Fitting a minibinder against an oxidoreductase's strands and helices

An exposed protein strand poses a chemical problem: its backbone needs hydrogen-bond partners, while the side chains around it may want anything from a hydrocarbon to a charge. This site, on an NADP-dependent oxidoreductase domain-containing protein from a Deltaproteobacteria bacterium, mixed such a strand with small nonpolar residues, aromatic rings and charged groups.

The target sequence: MYGKPNREKETFDAVIHALKTGYRHIDTAEMYGNEKDVGRAVIDSGLAREEIFITTKLWDSGLGYDHALNSFDASLRKLDLEYVDLYLIHWPGKGSRQEIWSALERIKTEGRCRQ

The starting 84-residue minibinder: SLLIIEIQVGKRKFLALYPKGDLDAAFEDITENIIEVLRLEGEEEEEEEDVFVYVRVVGDDDDDEEVEEFARELAEALQEYLHQ

In silico complex, binder last:
């Protein structure tokens, strides 16, 4: 019946099932490679976007301001959403915290991240 | 392998999706996320504040004792945070 389990289908199925059973907070990250499947499940769930709280994360904060902006843009495109609710830093400490802070402030000011 | 981590904190239900391989990193990321969500949405002390964590491994593996301990430790840490 099901042919080949794969990570993309399993992610989509898990998220869609969770949303249908009352889960409203979804935690993902760029590095996990599953943002596209999370986004598809959110859209296909039929729930209003504002009912669902989406967190994603910057994986490598050490690569500076432009990397943080590009990573966020890529995450948003993979999720296929207009915004995320929370954007976290997965492993701070090797790059300039001020540059990363500045990128996050810009992302918030542009309205593409609520937090 | 993929970990599907289901966390309930009072009325809130969180789904976290982590690649199996670094449970310490998952622990830190999940706790940070949940604590921040609780701060943003306000702590709701009117409801039962018990924490439940279930972890499923997607793939061929059966339940893993390390994964089970991870679930217990995560629930305990979140519960302790709520009772500060």
């Amino acid at each position: 019946m099901y042919g080949k389990p794969n990570r993309e289908k399993e992610t989509f199925d898990a998220v869609i099932h969770a949303l249908k059973t009352g889960y409203r907070h979804i935690d993902t990250a760029e590095m996990y490679g599953n943002e596209k499947d999370v986004g598809r499940a959110v859209i296909d769930s039929g729930l209003a976007r504002e009912e669902i709280f989406i967190t994603t994360k910057l994986w490598d904060s050490g690569l500076g301001y432009d990397h943080a902006l590009n990573s966020f843009d890529a995450s948003l495109r993979k999720l296929d959403l207009e915004y995320v609710d929370l954007y976290l830093i997965h492993w701070p400490g090797k790059g300039s915290r001020q540059e990363i802070w500045s990128a996050l402030e810009r992302i918030k000011t542009e309205g593409r991240c609520r937090q | 392998s993929l970990l599907i981590i289901e966390i309930q904190v009072g009325k809130r239900k969180f789904l976290a999706l982590y690649p199996k391989g670094d449970l310490d990193a998952a622990f830190e990321d999940i706790t940070e996320n949940i604590i921040e969500v609780l701060r943003l949405e306000g702590e709701e002390e009117e409801e039962e504040e018990d924490v439940f964590v279930y972890v499923r491994v997607v793939g061929d593996d059966d339940d893993d004792e390390e994964v089970e301990e991870f679930a217990r430790e995560l629930a305990e840490a979140l519960q302790e945070y709520l009772h500060q």

All structures and binding changes here were predicted by a computer model, not observed in an experiment.

The binder laid its second strand along the target's His25 to Asp27, with its first helix covering the neighbouring strands. Each variant was built on the template, the best design so far. Below, swapped residues are always the binder's, and the residues they touch are the target's.

The first variant changed phenylalanine 14 to leucine, alanine 16 to methionine, leucine 17 to methionine and tyrosine 18 to histidine. The originals had touched His25, Asp27, Val15 (faintly) and Tyr32, respectively. According to the structural model, binding fell sharply. Met17 gained packing on Val15 and Val38, but the binder's Arg12, Asp29 and Asn33 lost packing, perhaps because the rebuilt strand sat differently.

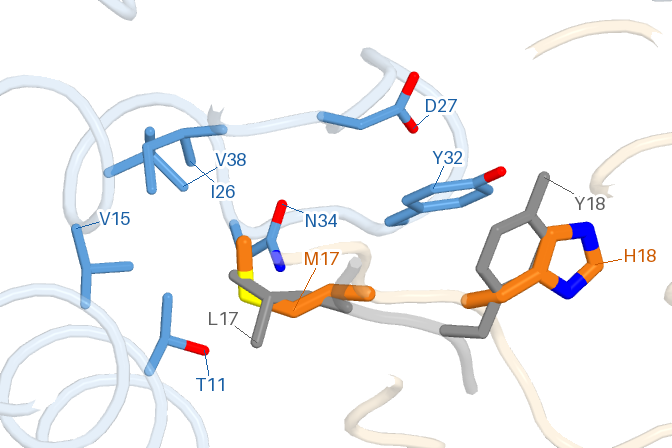
Leucine 17 to methionine and tyrosine 18 to histidine near the target's Val15, Tyr32 and Val38, with old side chains gray, new ones orange and target residues blue. In every panel, a dashed line is a polar contact in that particular model; the description keeps to bonds found in a majority of the models.

Next came leucine 2 to tyrosine, glutamate 6 to isoleucine, leucine 15 to tyrosine and glutamate 41 to tyrosine. Leu2 had grazed Arg7, the glutamates had hydrogen-bonded to Tyr23 and His25, and Leu15 had nestled against Val15, Ala18 and Ile26. The thing to know is that the predicted interaction weakened greatly. The model could not place the binder reliably; lost hydrogen bonds and crowding at position 15 were both plausible causes.

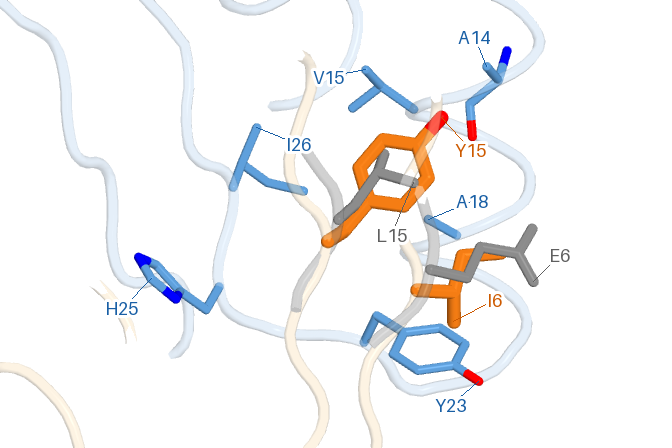
Leucine 15 to tyrosine and glutamate 6 to isoleucine near the target's Ala18, Tyr23 and Ile26.

Another variant combined isoleucine 7 to valine, phenylalanine 14 to valine, alanine 16 to lysine and leucine 40 to phenylalanine. Ile7 had brushed Tyr23, while the others had rested on His25, Asp27 and Gln115. For predicted binding, this was very harmful. No dependable arrangement emerged, leaving no contacts to explain why.

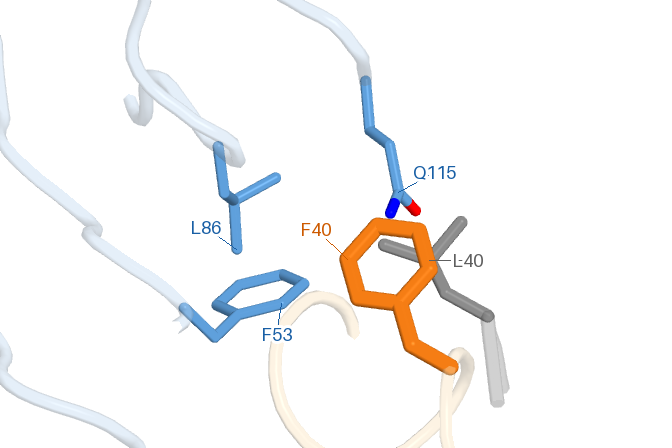
Leucine 40 to phenylalanine beside the target's Phe53, Leu86 and Gln115.

Lysine 13 to arginine came with phenylalanine 14 to tryptophan, tyrosine 18 to phenylalanine and leucine 40 to phenylalanine. Lys13 had made backbone hydrogen bonds with Arg24 and His25; the rest had touched His25, Tyr32 and Gln115. With these in place, the binder would be expected to bind much worse. The new rings kept those partners and Phe40 added Phe53, but Arg13 lost the bond to Arg24, suggesting frayed strand pairing.

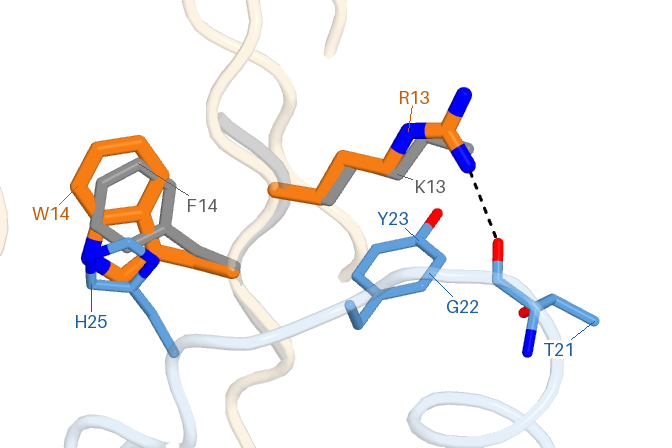
Lysine 13 to arginine and phenylalanine 14 to tryptophan near the target's Thr21, Tyr23 and His25.

The next swaps were glutamate 6 to aspartate, arginine 12 to tyrosine, leucine 17 to isoleucine and asparagine 33 to serine. Glu6 had bonded to Tyr23, Arg12 had leaned on His25, Leu17 had made only glancing contacts, and Asn33 had bonded to Asp27 and Thr55. The model left binding about the same, and the template stayed. Asp6 lost its hydrogen bond and Ser33 held only Asp27, but new bonds from Ile17's backbone to Asp27 and the binder's Tyr18 to Lys57 may have compensated.

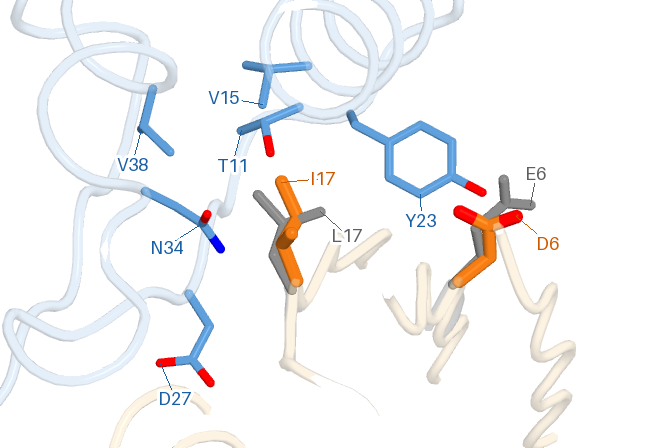
Leucine 17 to isoleucine and glutamate 6 to aspartate near the target's Val15, Tyr23 and Asp27.

Leucine 15 to methionine was tried with alanine 25 to leucine and glutamate 32 to tyrosine. Leu15 had occupied the nonpolar patch around Ala18, the binder's Ala25 had skimmed His90, and Glu32 had lain on Leu88. The upshot was a weaker predicted interaction. Met15 added Ala14, Leu25 reached Trp59 and His90, and the new tyrosine kept Leu88, so the contacts did not explain the decline.

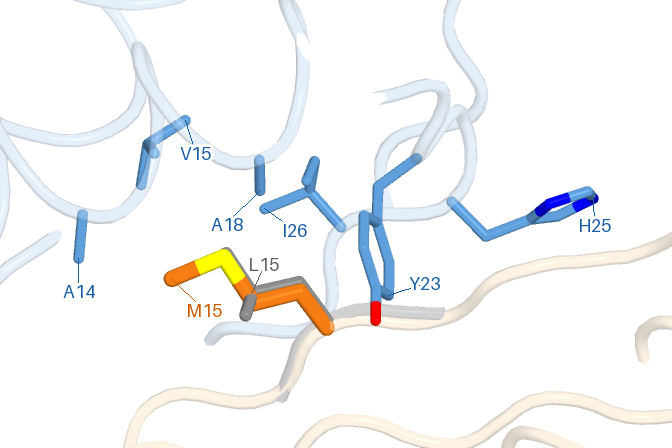
Leucine 15 to methionine among the target's Ala14, Val15, Ala18 and Ile26.

Then came arginine 12 to serine, proline 19 to alanine and aspartate 29 to threonine. Arg12 had touched His25, Pro19 had touched Tyr32, and Asp29 had hydrogen-bonded to Tyr32 and His90 beside Lys57. For modelled binding, this was harmful. Ser12 scarcely reached His25, and Thr29 lost the Tyr32 bond. Removing a negative charge beside Lys57 may also have hurt.

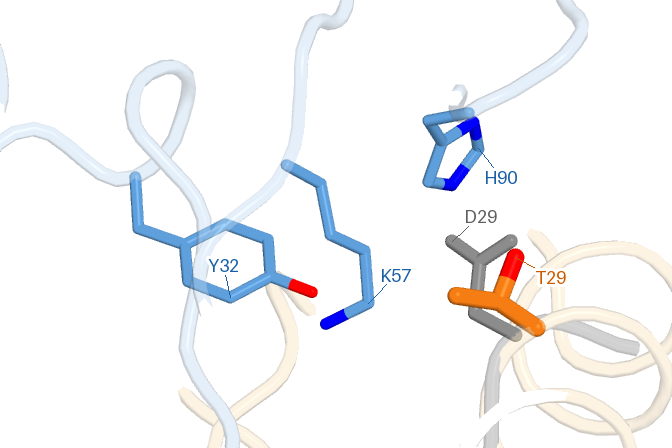
Aspartate 29 to threonine beside the target's Tyr32, Lys57 and His90.

Arginine 12 to asparagine, phenylalanine 14 to tryptophan and leucine 15 to valine replaced the residues resting on His25 and the Ala18 patch. The resulting binder was predicted to bind far worse. Its position was uncertain, so one can only guess that valine was too short or tryptophan too bulky.

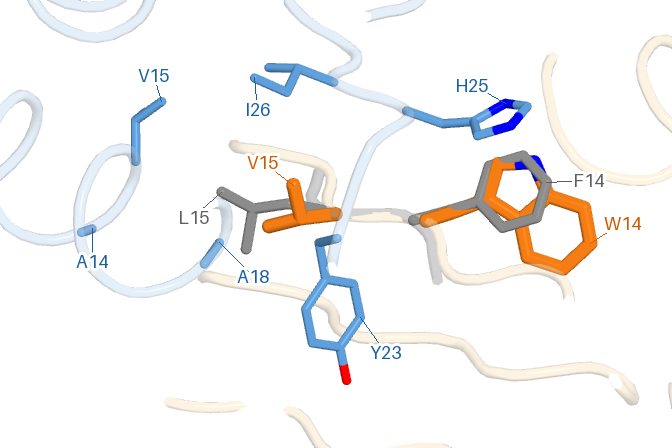
Leucine 15 to valine and phenylalanine 14 to tryptophan near the target's Ala18, His25 and Ile26.

Leucine 2 to phenylalanine accompanied glutamate 32 to lysine, asparagine 33 to threonine and leucine 40 to methionine. The old residues had, in order, grazed Arg7, touched Leu88, bonded to Asp27 and Thr55, and touched Gln115. According to the model, binding decreased. Phe2 and Met40 gained packing, but Lys32 made no lasting contact and Thr33 made no hydrogen bonds, possibly leaving Asp27 covered without a polar partner.

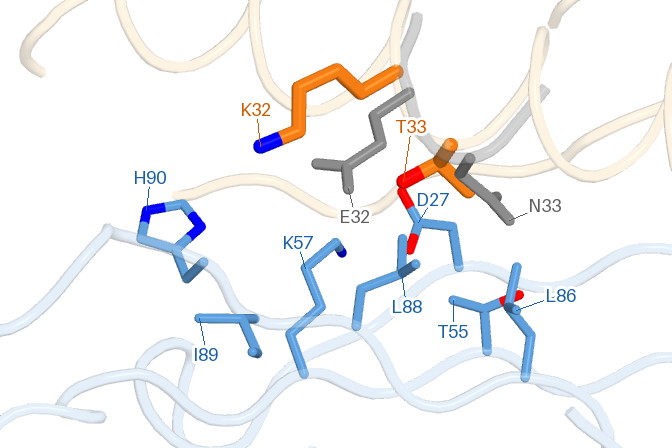
Asparagine 33 to threonine and glutamate 32 to lysine near the target's Asp27, Thr55 and Leu88.

The following variant changed serine 1 to glutamine, leucine 17 to valine, glutamate 36 to arginine and valine 37 to isoleucine. Ser1 and Leu17 had only skimmed the target, Glu36 had rested on Leu86, and Val37 on His25 and Phe53. What matters is that the predicted interaction strengthened, and all four swaps entered the template. Val17 packed on Thr11 and made a backbone hydrogen bond to Asn34, while the others kept their partners. Valine suits strands and may have seated this one better, though its effect was not isolated.

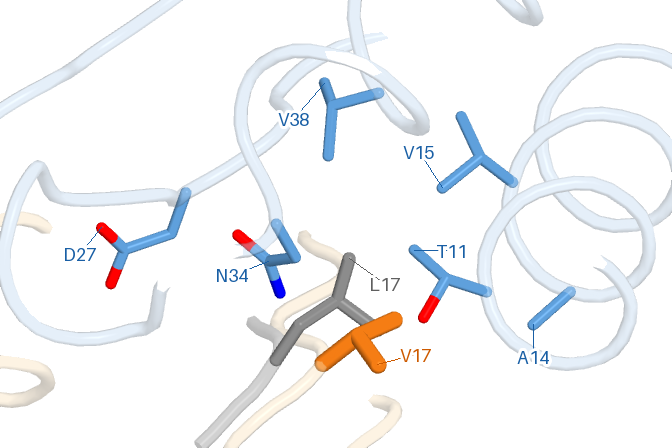
Leucine 17 to valine near the target's Thr11, Val15 and Asn34.

On that template came glutamate 6 to tyrosine, phenylalanine 14 to asparagine and leucine 15 to phenylalanine, at positions that had engaged Tyr23, His25 and the Ala18 patch. For predicted binding, this was very damaging. The model found no convincing placement, perhaps because neighbouring supports had changed together.

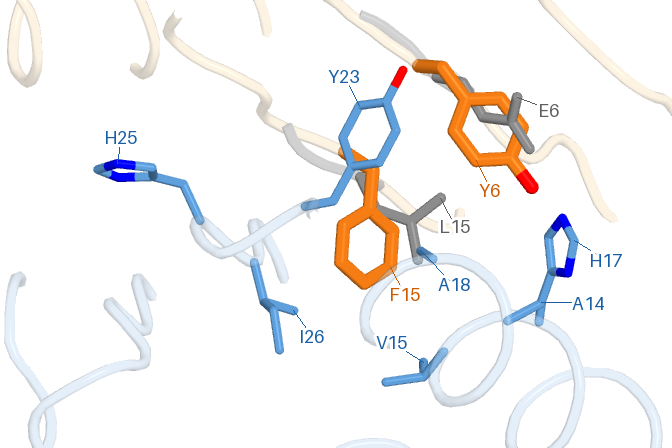
Leucine 15 to phenylalanine and glutamate 6 to tyrosine near the target's Ala18, Tyr23 and Ile26.

Glutamine 1 to glycine was joined by aspartate 24 to glutamate, glutamate 41 to leucine and valine 58 to alanine. Gln1 had brushed Arg7, Asp24 had no stable partner, Glu41 had bonded to His25, and Val58 had touched Glu10. This binder would be expected to bind much worse. Leu41 and Ala58 hardly reached their partners, and the binder's Arg12 and Ile37 also let go of His25. Stripping that histidine of neighbours was a likely cause.

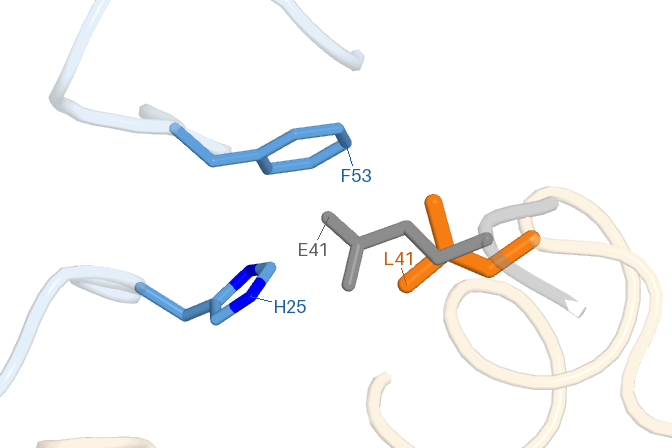
Glutamate 41 to leucine beside the target's His25 and Phe53.

Next were lysine 13 to arginine, leucine 15 to phenylalanine, asparagine 33 to valine and valine 58 to phenylalanine. Lys13 and Leu15 had paired with the target's strand, Asn33 had bonded to Thr55, and Val58 had touched Glu10. The model showed a steep drop in binding. Phe15 spread onto Ala14 and Tyr23, but Arg13 lost its backbone pairing and Val33 made no hydrogen bond. The larger ring may have nudged the strands apart.

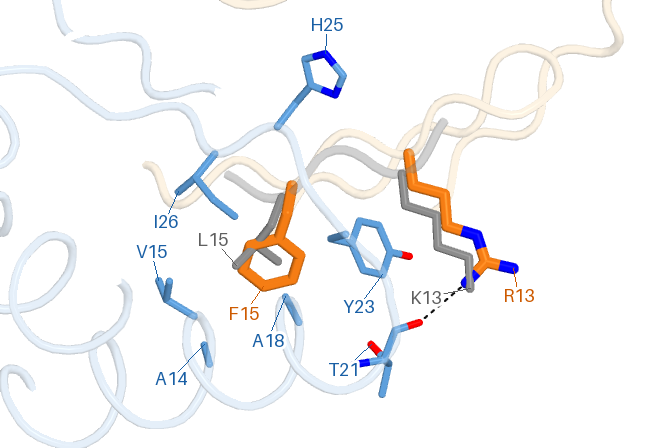
Leucine 15 to phenylalanine and lysine 13 to arginine near the target's Ala18, Thr21, Tyr23 and His25.

Another set comprised leucine 2 to glutamate, lysine 13 to phenylalanine, tyrosine 18 to tryptophan and aspartate 29 to leucine. Leu2 had touched Arg7, Lys13 had held the stretch from Thr21 to His25, and both Tyr18 and Asp29 had engaged Tyr32. The main point is that the predicted interaction weakened greatly. Glu2 bonded to Thr11, but Phe13 kept only Tyr23, Trp18 moved to Lys57 and Trp59, and Leu29 lost the Tyr32 bond. Nonpolar bulk apparently could not replace those polar links.

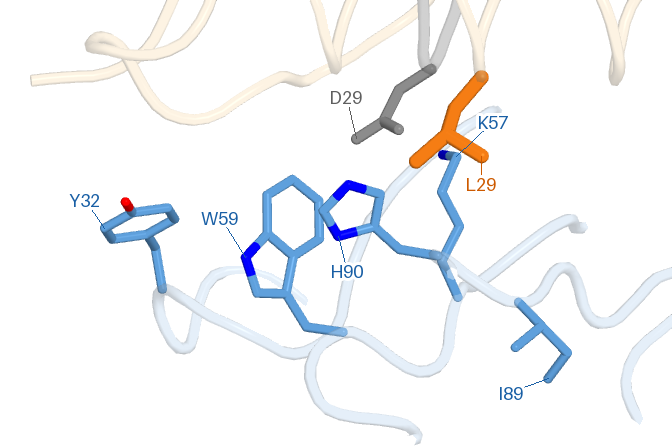
Aspartate 29 to leucine near the target's Tyr32, Lys57 and His90.

Glutamate 6 to methionine, lysine 13 to tyrosine and glutamate 41 to asparagine each replaced a residue that had hydrogen-bonded to the target, at Tyr23, Thr21 and His25 among others. For computed binding, this was very harmful. No trustworthy complex formed in the model, conceivably because those bonds had helped align the binder.

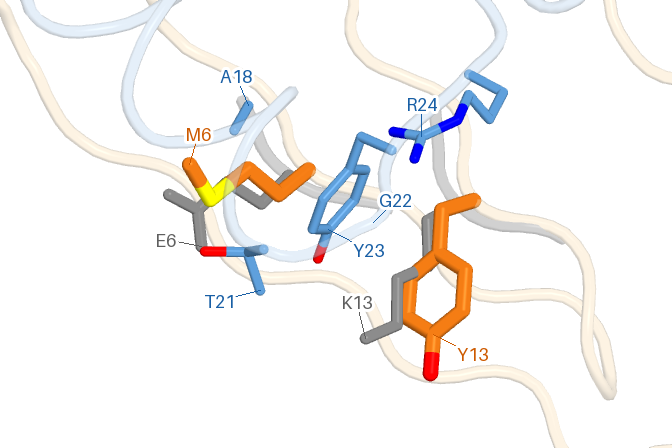
Lysine 13 to tyrosine and glutamate 6 to methionine near the target's Thr21, Tyr23 and Arg24.

Then glutamate 32 to arginine was combined with asparagine 33 to serine and glutamate 73 to arginine. Glu32 had lain on Leu88, Asn33 had packed on Asp27 and bonded to Thr55, and Glu73 had no regular contact. The binder was predicted to bind better, and all three swaps joined the template. Ser33 hydrogen-bonded to Asp27, Arg32 only grazed Ile89 and His90, and Arg73 stayed clear. The binder's Asp29 and Arg36 gained packing on His90 and Leu88, though its Lys13 lost the Thr21 bond. A small hydroxyl may have let the helix settle, but serine had also appeared in an earlier neutral variant, so credit was uncertain.

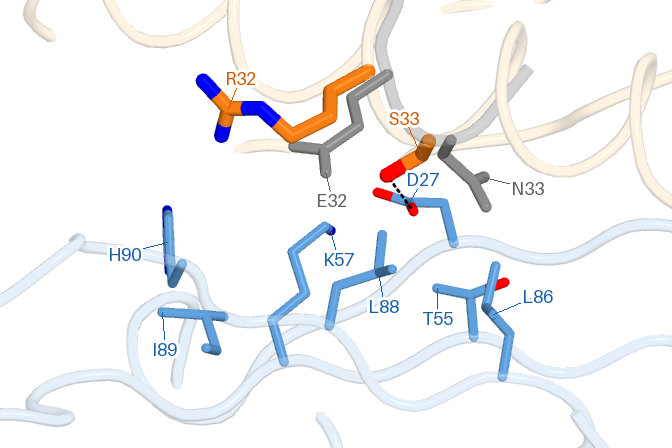
Asparagine 33 to serine and glutamate 32 to arginine near the target's Asp27, Leu88 and His90.

The next variant carried isoleucine 4 to valine, proline 19 to valine, arginine 32 to asparagine and glutamate 41 to methionine. The originals had touched Ala14, touched Tyr32, grazed His90 and bonded to His25. According to the model, binding decreased. The valines kept their partners and Asn32 had none. Met41 touched His25 without a hydrogen bond, and the binder's Glu6 lost its bond to Tyr23; these polar losses plausibly contributed.

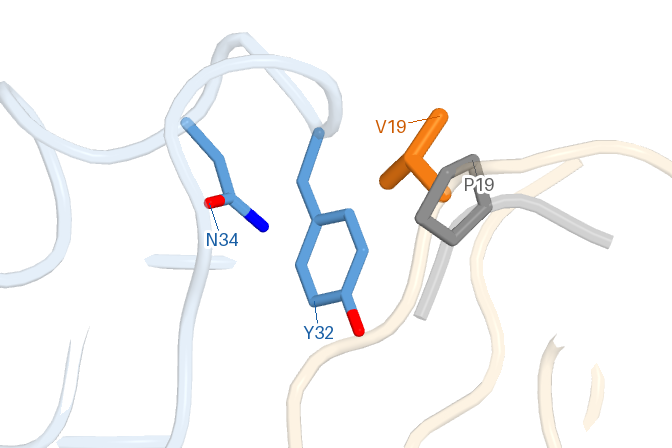
Proline 19 to valine beside the target's Tyr32 and Asn34.

Glutamate 6 to glutamine came with phenylalanine 14 to asparagine, arginine 32 to leucine and valine 58 to histidine. These positions had bonded to Tyr23, packed on His25, grazed His90 and touched Glu10. The result was a much weaker predicted interaction. Asn14 gained a hydrogen bond to His25, Leu32 reached Leu88 and His58 kept Glu10, while Gln6 lost its bond. Polar contact may have been a poor substitute for phenylalanine's ring.

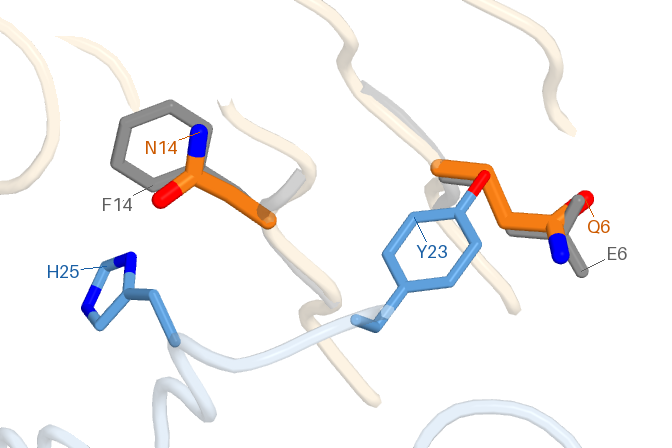
Phenylalanine 14 to asparagine and glutamate 6 to glutamine beside the target's Tyr23 and His25.

The best design was therefore the template carrying Gln1, Val17, Arg32, Ser33, Arg36, Ile37 and Arg73. It had a confidently modelled interface and was predicted to bind far better than the start.

Its sequence: QLLIIEIQVGKRKFLAVYPKGDLDAAFEDITRSIIRILRLEGEEEEEEEDVFVYVRVVGDDDDDEEVEEFARRLAEALQEYLHQ

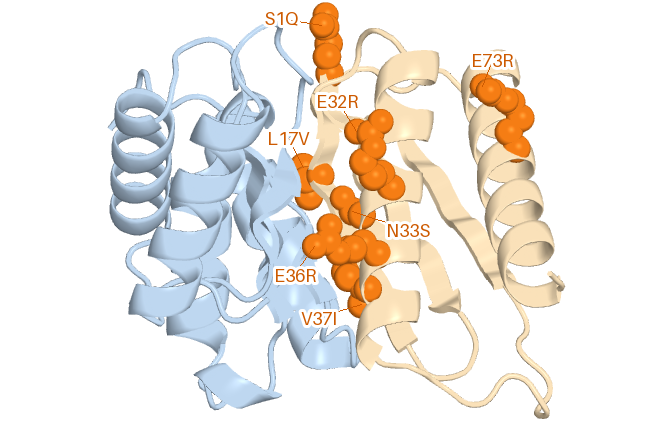
The final complex, with the target pale blue, the binder pale orange and side chains that differ from the start as orange spheres.

Because swaps always came in groups, the lessons are inferences. The predictions favored a binder strand paired with the target's Arg24 to Asp27, with lysine at 13, phenylalanine at 14 against His25, and leucine at 15 in the Val15, Ala18 and Ile26 patch. Further along, they favored compact valine at 17, and tyrosine at 18 and proline at 19 against the target's Tyr32.

On the binder's helix, the predictions favored aspartate at 29 near the target's Tyr32, Lys57 and His90, serine at 33 facing Asp27, and glutamate at 41 bonding to His25. Arginine at 36, isoleucine at 37 and leucine at 40 covered the surface around the target's Phe53 and Leu86. Glutamate at binder position 6 suited Tyr23, though a variant with aspartate held level. The predictions argued against resizing the binder's residues 13 to 15, and against trading its hydrogen bonds for nonpolar bulk, even where that bulk touched more of the target.